Side-chain preferences of a nanobody against an actinomycete colicin-like immunity protein

The target was the self-protective colicin-like immunity protein from Actinomycetes, or possibly one domain of it: MTGPGLDEIEAWFDAVLSGRVTRDEADRWAMRWLRDDSAGLVELDAEQLWALDLLGGIDLPDGSGAGFLHSEEQVREWRDEVRVRRRQSA

The starting binder was a nanobody (VHH): EVQLVESGGGLVQPGGSLTLSCAASGFISGNPKNAWYRQAPGKKRELVAAIISDSRTYYMDSVKGRFTISRDNAKNSVYLQMNSLRAEDTAVYYCARKDRDYNYDFSWGQGTLVTVSS

Predicted complex (target, then binder):
Amino acid sequence: MTGPGLDEIEAWFDAVLSGRVTRDEADRWAMRWLRDDSAGLVELDAEQLWALDLLGGIDLPDGSGAGFLHSEEQVREWRDEVRVRRRQSA
Amino acid sequence: EVQLVESGGGLVQPGGSLTLSCAASGFISGNPKNAWYRQAPGKKRELVAAIISDSRTYYMDSVKGRFTISRDNAKNSVYLQMNSLRAEDTAVYYCARKDRDYNYDFSWGQGTLVTVSS
């Protein structure tokens, strides 16, 4: 089974940043591909793994309040990096 | 509702070791995310380590190579092995758990105090 391409992963980052999906939803989606019971059944290259890894745990709290460990600016930087790698792979 | 209880905290000398445990009870799923946070006096609570899945872990930079997070899903328990302890590791340590199938928020334990002092 082939995992999601960088274009689909980038779209999930966009959806998080625009509020179309929650960070909880993005973590759950990424984990469909990263779960230990998916090992050996899903083909993921190094860039797919790297990008999905950023979404896995994107909902971790900062611990002090209602906020998240990773800021919106950090998430945007990750989205931008995924976009660059996607264009280089095209 | 999930209840979390930490244990294993105490007083230890610099360079020493401790193992923290976190036992979960109540409604448990097979798809958890686990973490240890800490809060030093006068500081914000910060992430120490997390298990995103059995094969994916996360560590803050200052503890990499010294701390190891692990879990035993059969016992619904999470551990933090802390080696080469330093004075700056002194804090109340909290475990956190989120069961992806049923919860949208993390549950937290009451905390266990670790003091690293001569």

The site comprised a helical surface, including target Asp24, Asp27, Arg28, Met31 and Asp53, and a loop running from target Asp59 to His70. In the starting design, binder Lys33 in CDR1, Arg56 in CDR2, and Lys98 and Arg100 in CDR3 formed salt bridges with the aspartates. Binder Phe106 and the framework residues Tyr37, Arg45, Leu47 and Trp108 lay against the loop. Numbering is sequential along each chain and follows no antibody scheme.

All structures and outcomes here were computed, and none has been tested experimentally. A script chose the mutations, and each trial was compared with the baseline, meaning the best design up to that point.

In trial 1, Ser55Gly + Phe106Met was predicted to be deleterious. Binder Phe106 in CDR3 had rested on target Leu60 and Pro61, whereas methionine reached only the leucine, and the nanobody adopted a different pose. CDR2 position 55 made no stable contact in either form. Reduced aromatic packing or a more flexible CDR2 could have been responsible.

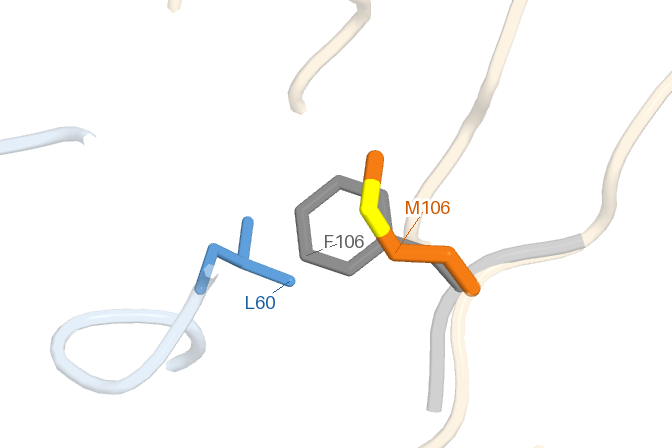
Phe106Met beside target Leu60, with the old binder laid onto the new pose, the old side chain in gray, the new one in orange and the target residue in blue. Here and below, any dashes link polar atoms that lie close in one sampled model; the text counts only contacts that most of the models share.

Trial 2, Asp99Thr, was also predicted to be deleterious. The CDR3 aspartate had no persistent partner on the target, and threonine only grazed target Arg28. Binder Asn103 lost its backbone hydrogen bond to that arginine, suggesting that the aspartate helped indirectly by shaping CDR3.

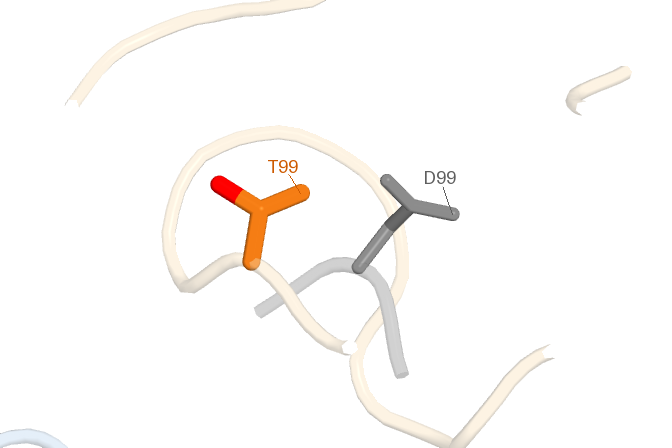
Asp99Thr, with no target residue near enough to be drawn.

Arg56Tyr, in trial 3, was predicted to be beneficial and entered the baseline. The CDR2 arginine had formed a salt bridge with target Asp53 and touched target Leu34, while tyrosine simply lay against the aspartate. Around it, binder Ser53 gained a hydrogen bond to target Asp53, binder Lys33 gained one to the backbone of target Gly56, and binder Ile52 moved from target Met31 to Gly57. A better fit of the neighbouring residues seems to have outweighed the lost salt bridge.

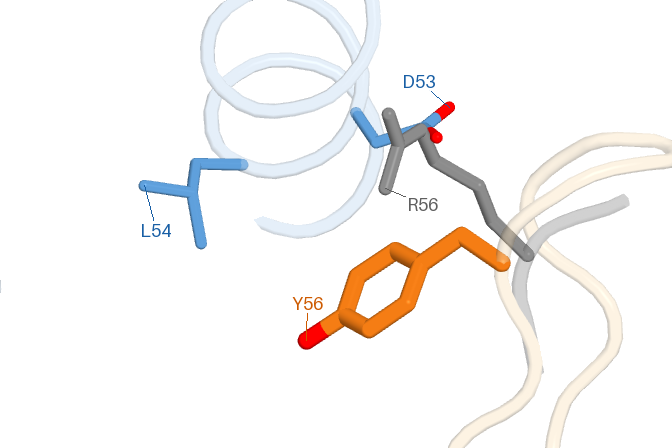
Arg56Tyr with target Asp53 and Leu54, the old binder laid onto the new pose.

In trial 4, Lys33Arg was predicted to be strongly deleterious. Arginine preserved the lysine's salt bridges to target Asp27 and Asp59 and its hydrogen bond to target Gly56, and added packing against target Leu60. However, binder Lys98 lost its salt bridge to target Asp27. The larger guanidinium group may have disturbed the sharing of that aspartate, although the contacts do not explain the size of the penalty.

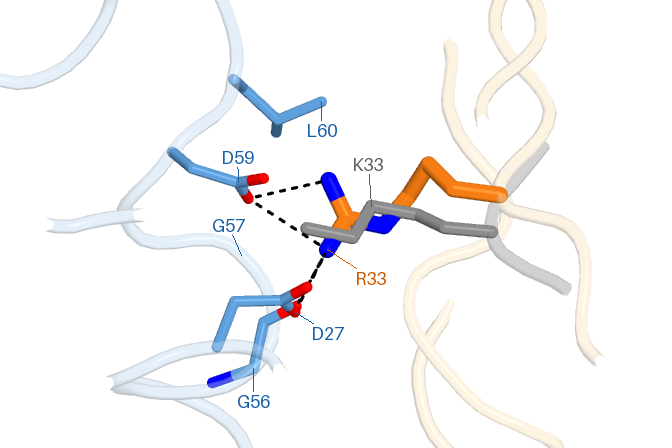
Lys33Arg among target Asp27, Gly56, Gly57, Asp59 and Leu60.

Trial 5 combined Ser55Val + Lys98His and was predicted to be strongly deleterious. In the baseline, binder Ser55 now touched target Leu49 and hydrogen-bonded to target Asp53, while binder Lys98 paired with target Asp24, Asp27 and Asp59. The variant could not be placed reliably, so its contacts are unknown. Valine lacks a hydroxyl and histidine is short and mostly uncharged, so either could have removed a polar anchor.

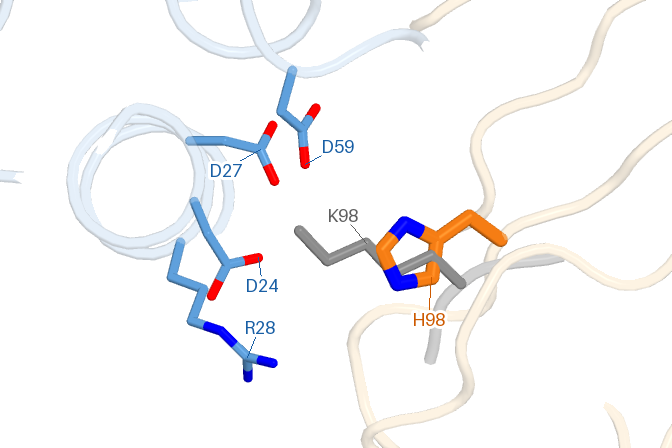
Lys98His with target Asp24, Asp27, Arg28 and Asp59.

Arg100Tyr + Phe106Trp, in trial 6, was predicted to be beneficial, and both CDR3 mutations were carried forward. Tyr100 replaced the arginine's salt bridge to target Asp27 with a hydrogen bond and lay along target Asp27, Arg28 and Met31. Trp106 retained the packing against target Leu60 and Pro61 and added hydrogen bonds to the side chain and backbone of target Asp59. An indole offers a donor that a phenyl ring lacks, which plausibly suited this partly acidic, partly nonpolar loop. Neither mutation was tested alone.

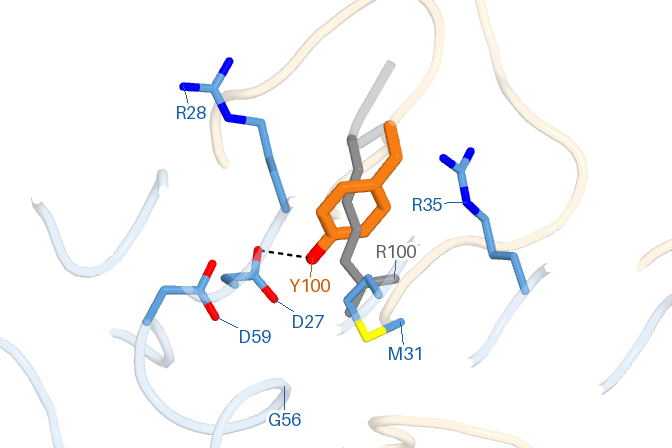
Arg100Tyr with target residues including Asp27, Arg28, Met31 and Arg35.

For Lys33Asp in trial 7, the prediction was strongly deleterious. The lysine's salt bridges gave way to a negative charge close to target Asp27 and Asp59. Binder Ser53 and Ser55 also lost their hydrogen bonds to target Asp53, so repulsion at CDR1 appears to have unsettled CDR2 as well.

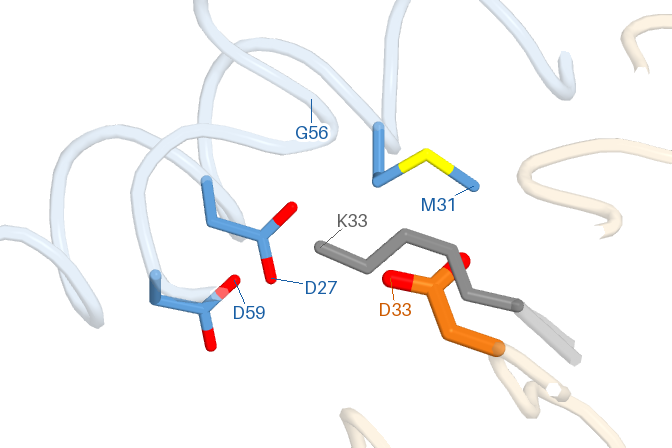
Lys33Asp with target Asp27, Met31, Gly56 and Asp59.

Trial 8, Asn31Trp + Tyr100Leu, was predicted to be beneficial, and the pair joined the baseline. In CDR1, asparagine had touched target Arg35, and tryptophan extended that contact to target Ser38. Binder Leu100 gave up the tyrosine's hydrogen bond to target Asp27 but settled among target Arg28, Met31, Arg32 and Arg35. Arginine stems are nonpolar and, together with methionine, can cradle a leucine. Broader coverage of this helix probably helped, though the gain cannot be assigned to either mutation.

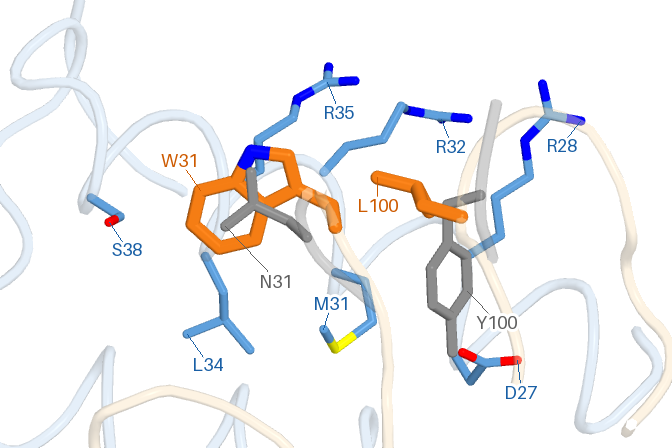
Asn31Trp + Tyr100Leu with target residues including Arg28, Met31, Arg32, Arg35 and Ser38.

In trial 9, Lys33Tyr was predicted to be strongly deleterious. Tyrosine hydrogen-bonded to target Asp27 and still touched target Met31, but the salt bridges and the bond to target Gly56 disappeared. Binder Trp106 also lost its hydrogen bond to the backbone of target Asp59. A bulky neutral donor was apparently a poor substitute for a charged amine between these aspartates.

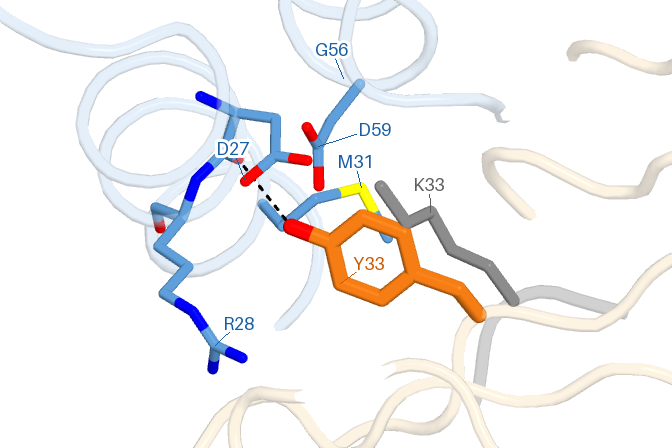
Lys33Tyr with target Asp27, Arg28, Met31, Gly56 and Asp59.

Ala50Leu + Tyr104Phe, in trial 10, was predicted to be strongly deleterious. In CDR3, phenylalanine stayed against target Arg28 without the tyrosine's hydrogen bond. In CDR2, leucine touched target Leu60 as alanine had, but its surroundings shifted: binder Ile52 moved from target Gly57 to Met31, and binder Tyr37 and Lys44 lost contact with target Gly63 and Ser64, respectively. The extra bulk may have wedged the framework away from the target loop.

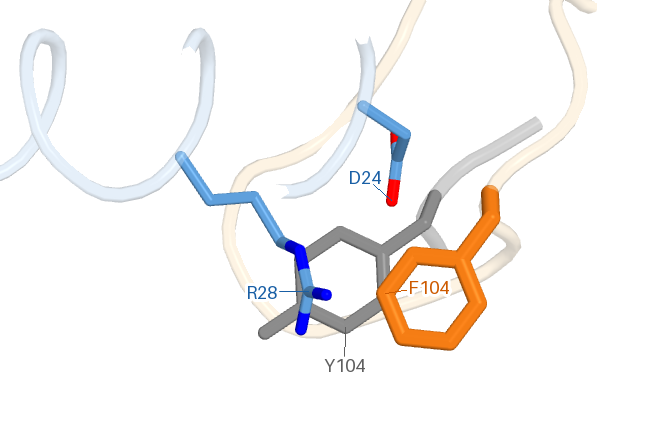
Tyr104Phe beside target Asp24 and Arg28.

Trial 11 introduced Trp31Asp + Leu100Tyr, which was predicted to be deleterious. Aspartate only brushed target Arg35 and Ser38, where tryptophan had packed, and formed no salt bridge despite its complementary charge. Binder Tyr100 recovered the hydrogen bond to target Asp27 but lacked the leucine's contacts with target Arg28 and Arg32. As in trial 8, packing along this helix seemed to count for more than added polar groups.

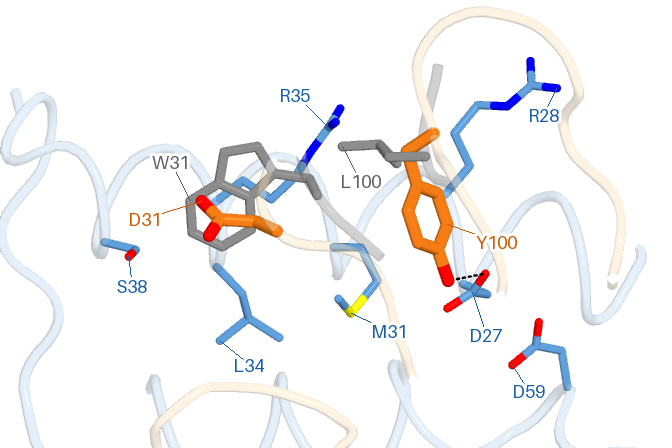
Trp31Asp + Leu100Tyr with target residues including Asp27, Arg28, Met31, Arg35 and Ser38.

In trial 12, Trp31Ser + Tyr104Phe was predicted to be neutral, and the baseline was kept. Serine still touched target Arg35 but not Ser38, which gained a hydrogen bond from binder Asp54. The tyrosine's contacts with target Arg28 gave way to backbone hydrogen bonds involving binder Phe104 and Asp99. Neither replaced residue therefore looked essential, perhaps because neighbours compensated. The result also points to Ala50Leu as the likelier cause of the penalty in trial 10.

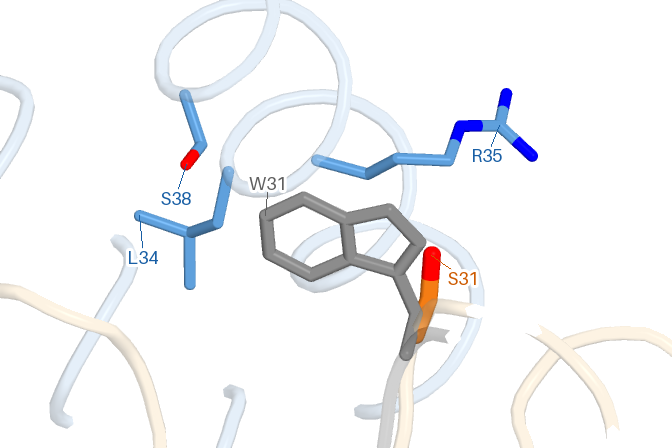
Trp31Ser beside target Leu34, Arg35 and Ser38.

The prediction for trial 13, Trp31Leu + Lys33Asn, was strongly deleterious. Leucine remained on target Arg35 and exchanged target Ser38 for Met31. Asparagine hydrogen-bonded to target Asp27 and the backbone of target Gly56 but could not reproduce the lysine's salt bridges. Given the earlier single mutations at binder position 33, losing the lysine was probably the main cost.

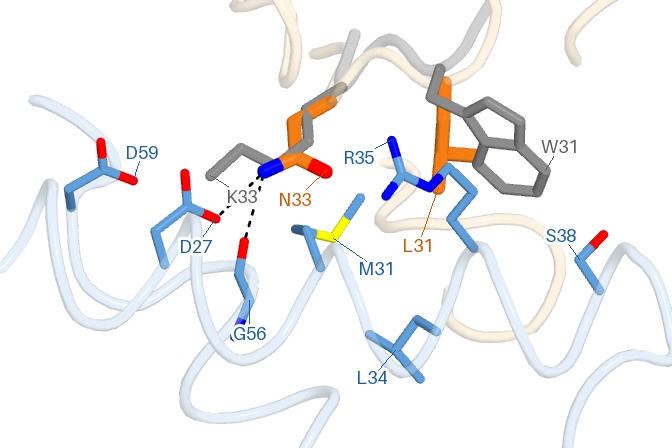
Trp31Leu + Lys33Asn with target residues including Asp27, Met31, Arg35, Gly56 and Asp59.

Lys98Met, in trial 14, was predicted to be deleterious. The CDR3 lysine had formed salt bridges with target Asp24, Asp27 and Asp59, whereas methionine made only glancing contact with the latter two. Because methionine is similar in size but uncharged, this single mutation suggests that the positive charge itself mattered.

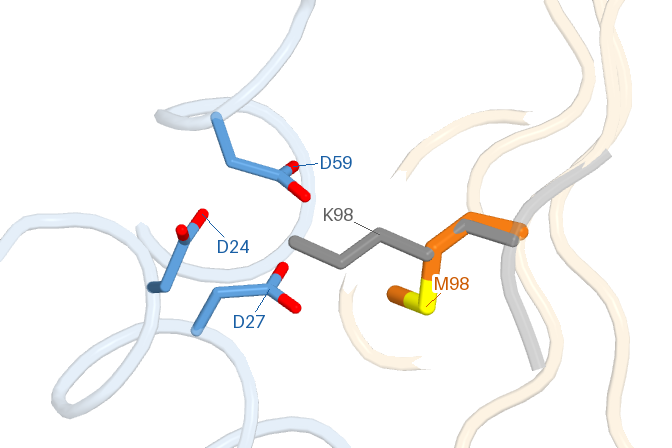
Lys98Met with target Asp24, Asp27 and Asp59.

In trial 15, Lys98Ala + Leu100Tyr was predicted to be strongly deleterious. Alanine lost the lysine's salt bridges and had no lasting contact of its own. Tyrosine lay against target Met31, Leu34 and Arg35, leaving the leucine's partners Arg28 and Arg32, and binder Trp31 came away from target Arg35 and Ser38. Lost charge pairing and disrupted helix packing may both have contributed.

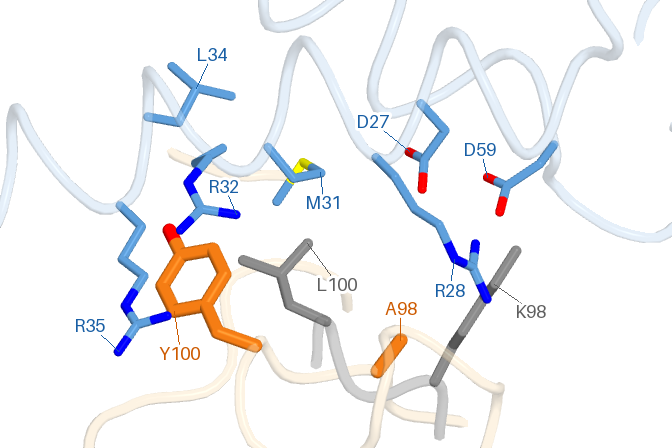
Lys98Ala + Leu100Tyr with target residues including Asp27, Met31, Leu34, Arg35 and Asp59.

Trial 16, Ser29Ala + Lys98Ala, was predicted to be strongly deleterious. CDR1 position 29 did not engage the target before or after. Binder Ala98 again fell short of the aspartates, and binder Ile52 lost contact with target Gly57. The large penalty recurred with binder Leu100 intact, making Lys98Ala the likely common cause. Alanine may have fared worse than methionine because it removed bulk as well as charge.

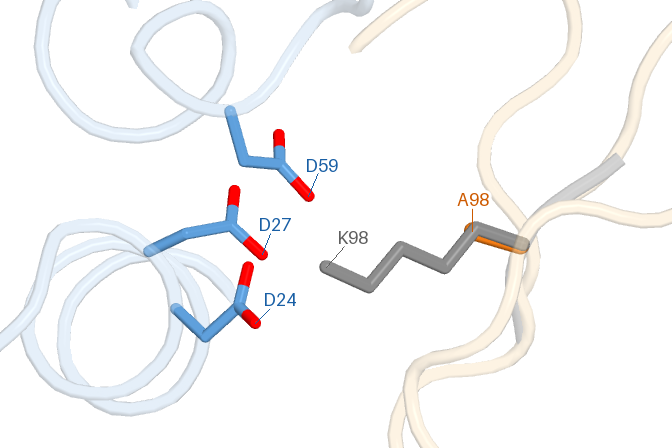
Lys98Ala with target Asp24, Asp27 and Asp59.

The best design overall was the one from trial 8, carrying Asn31Trp + Arg56Tyr + Arg100Leu + Phe106Trp relative to the start. It was predicted to be far better than the starting nanobody, and its interface was modelled with confidence.

Its sequence was: EVQLVESGGGLVQPGGSLTLSCAASGFISGWPKNAWYRQAPGKKRELVAAIISDSYTYYMDSVKGRFTISRDNAKNSVYLQMNSLRAEDTAVYYCARKDLDYNYDWSWGQGTLVTVSS

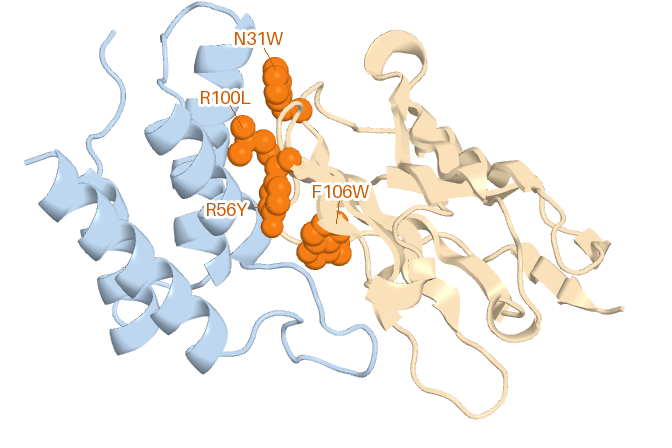
The whole final complex, with the target in pale blue, the binder in pale orange and the side chains that differ from the start as orange spheres.

Against this target, the predictions most clearly favored lysines at binder positions 33 and 98, facing the acidic cluster of target Asp24, Asp27 and Asp59. Every variant that replaced either lysine fared worse, including one with arginine at position 33, so shape appeared to matter along with charge.

Around that centre, they favored close packing. The preferred combination placed leucine at binder position 100 against target Met31 and its surrounding arginines, and tryptophan at binder position 106 against target Asp59, Leu60 and Pro61. At target Asp53, they preferred tyrosine to arginine at binder position 56, with binder Ser53 and Ser55 supplying hydrogen bonds. Binder Trp31 and Tyr104 were more negotiable, since serine and phenylalanine together did about as well.

The predictions argued against neutral or acidic replacements for either lysine and against threonine in place of binder Asp99. More tentatively, because the evidence came from paired mutations, they favored keeping an aromatic ring at binder position 106 and avoiding bulk at binder position 50, where alanine seemed to let the framework lie against the target loop.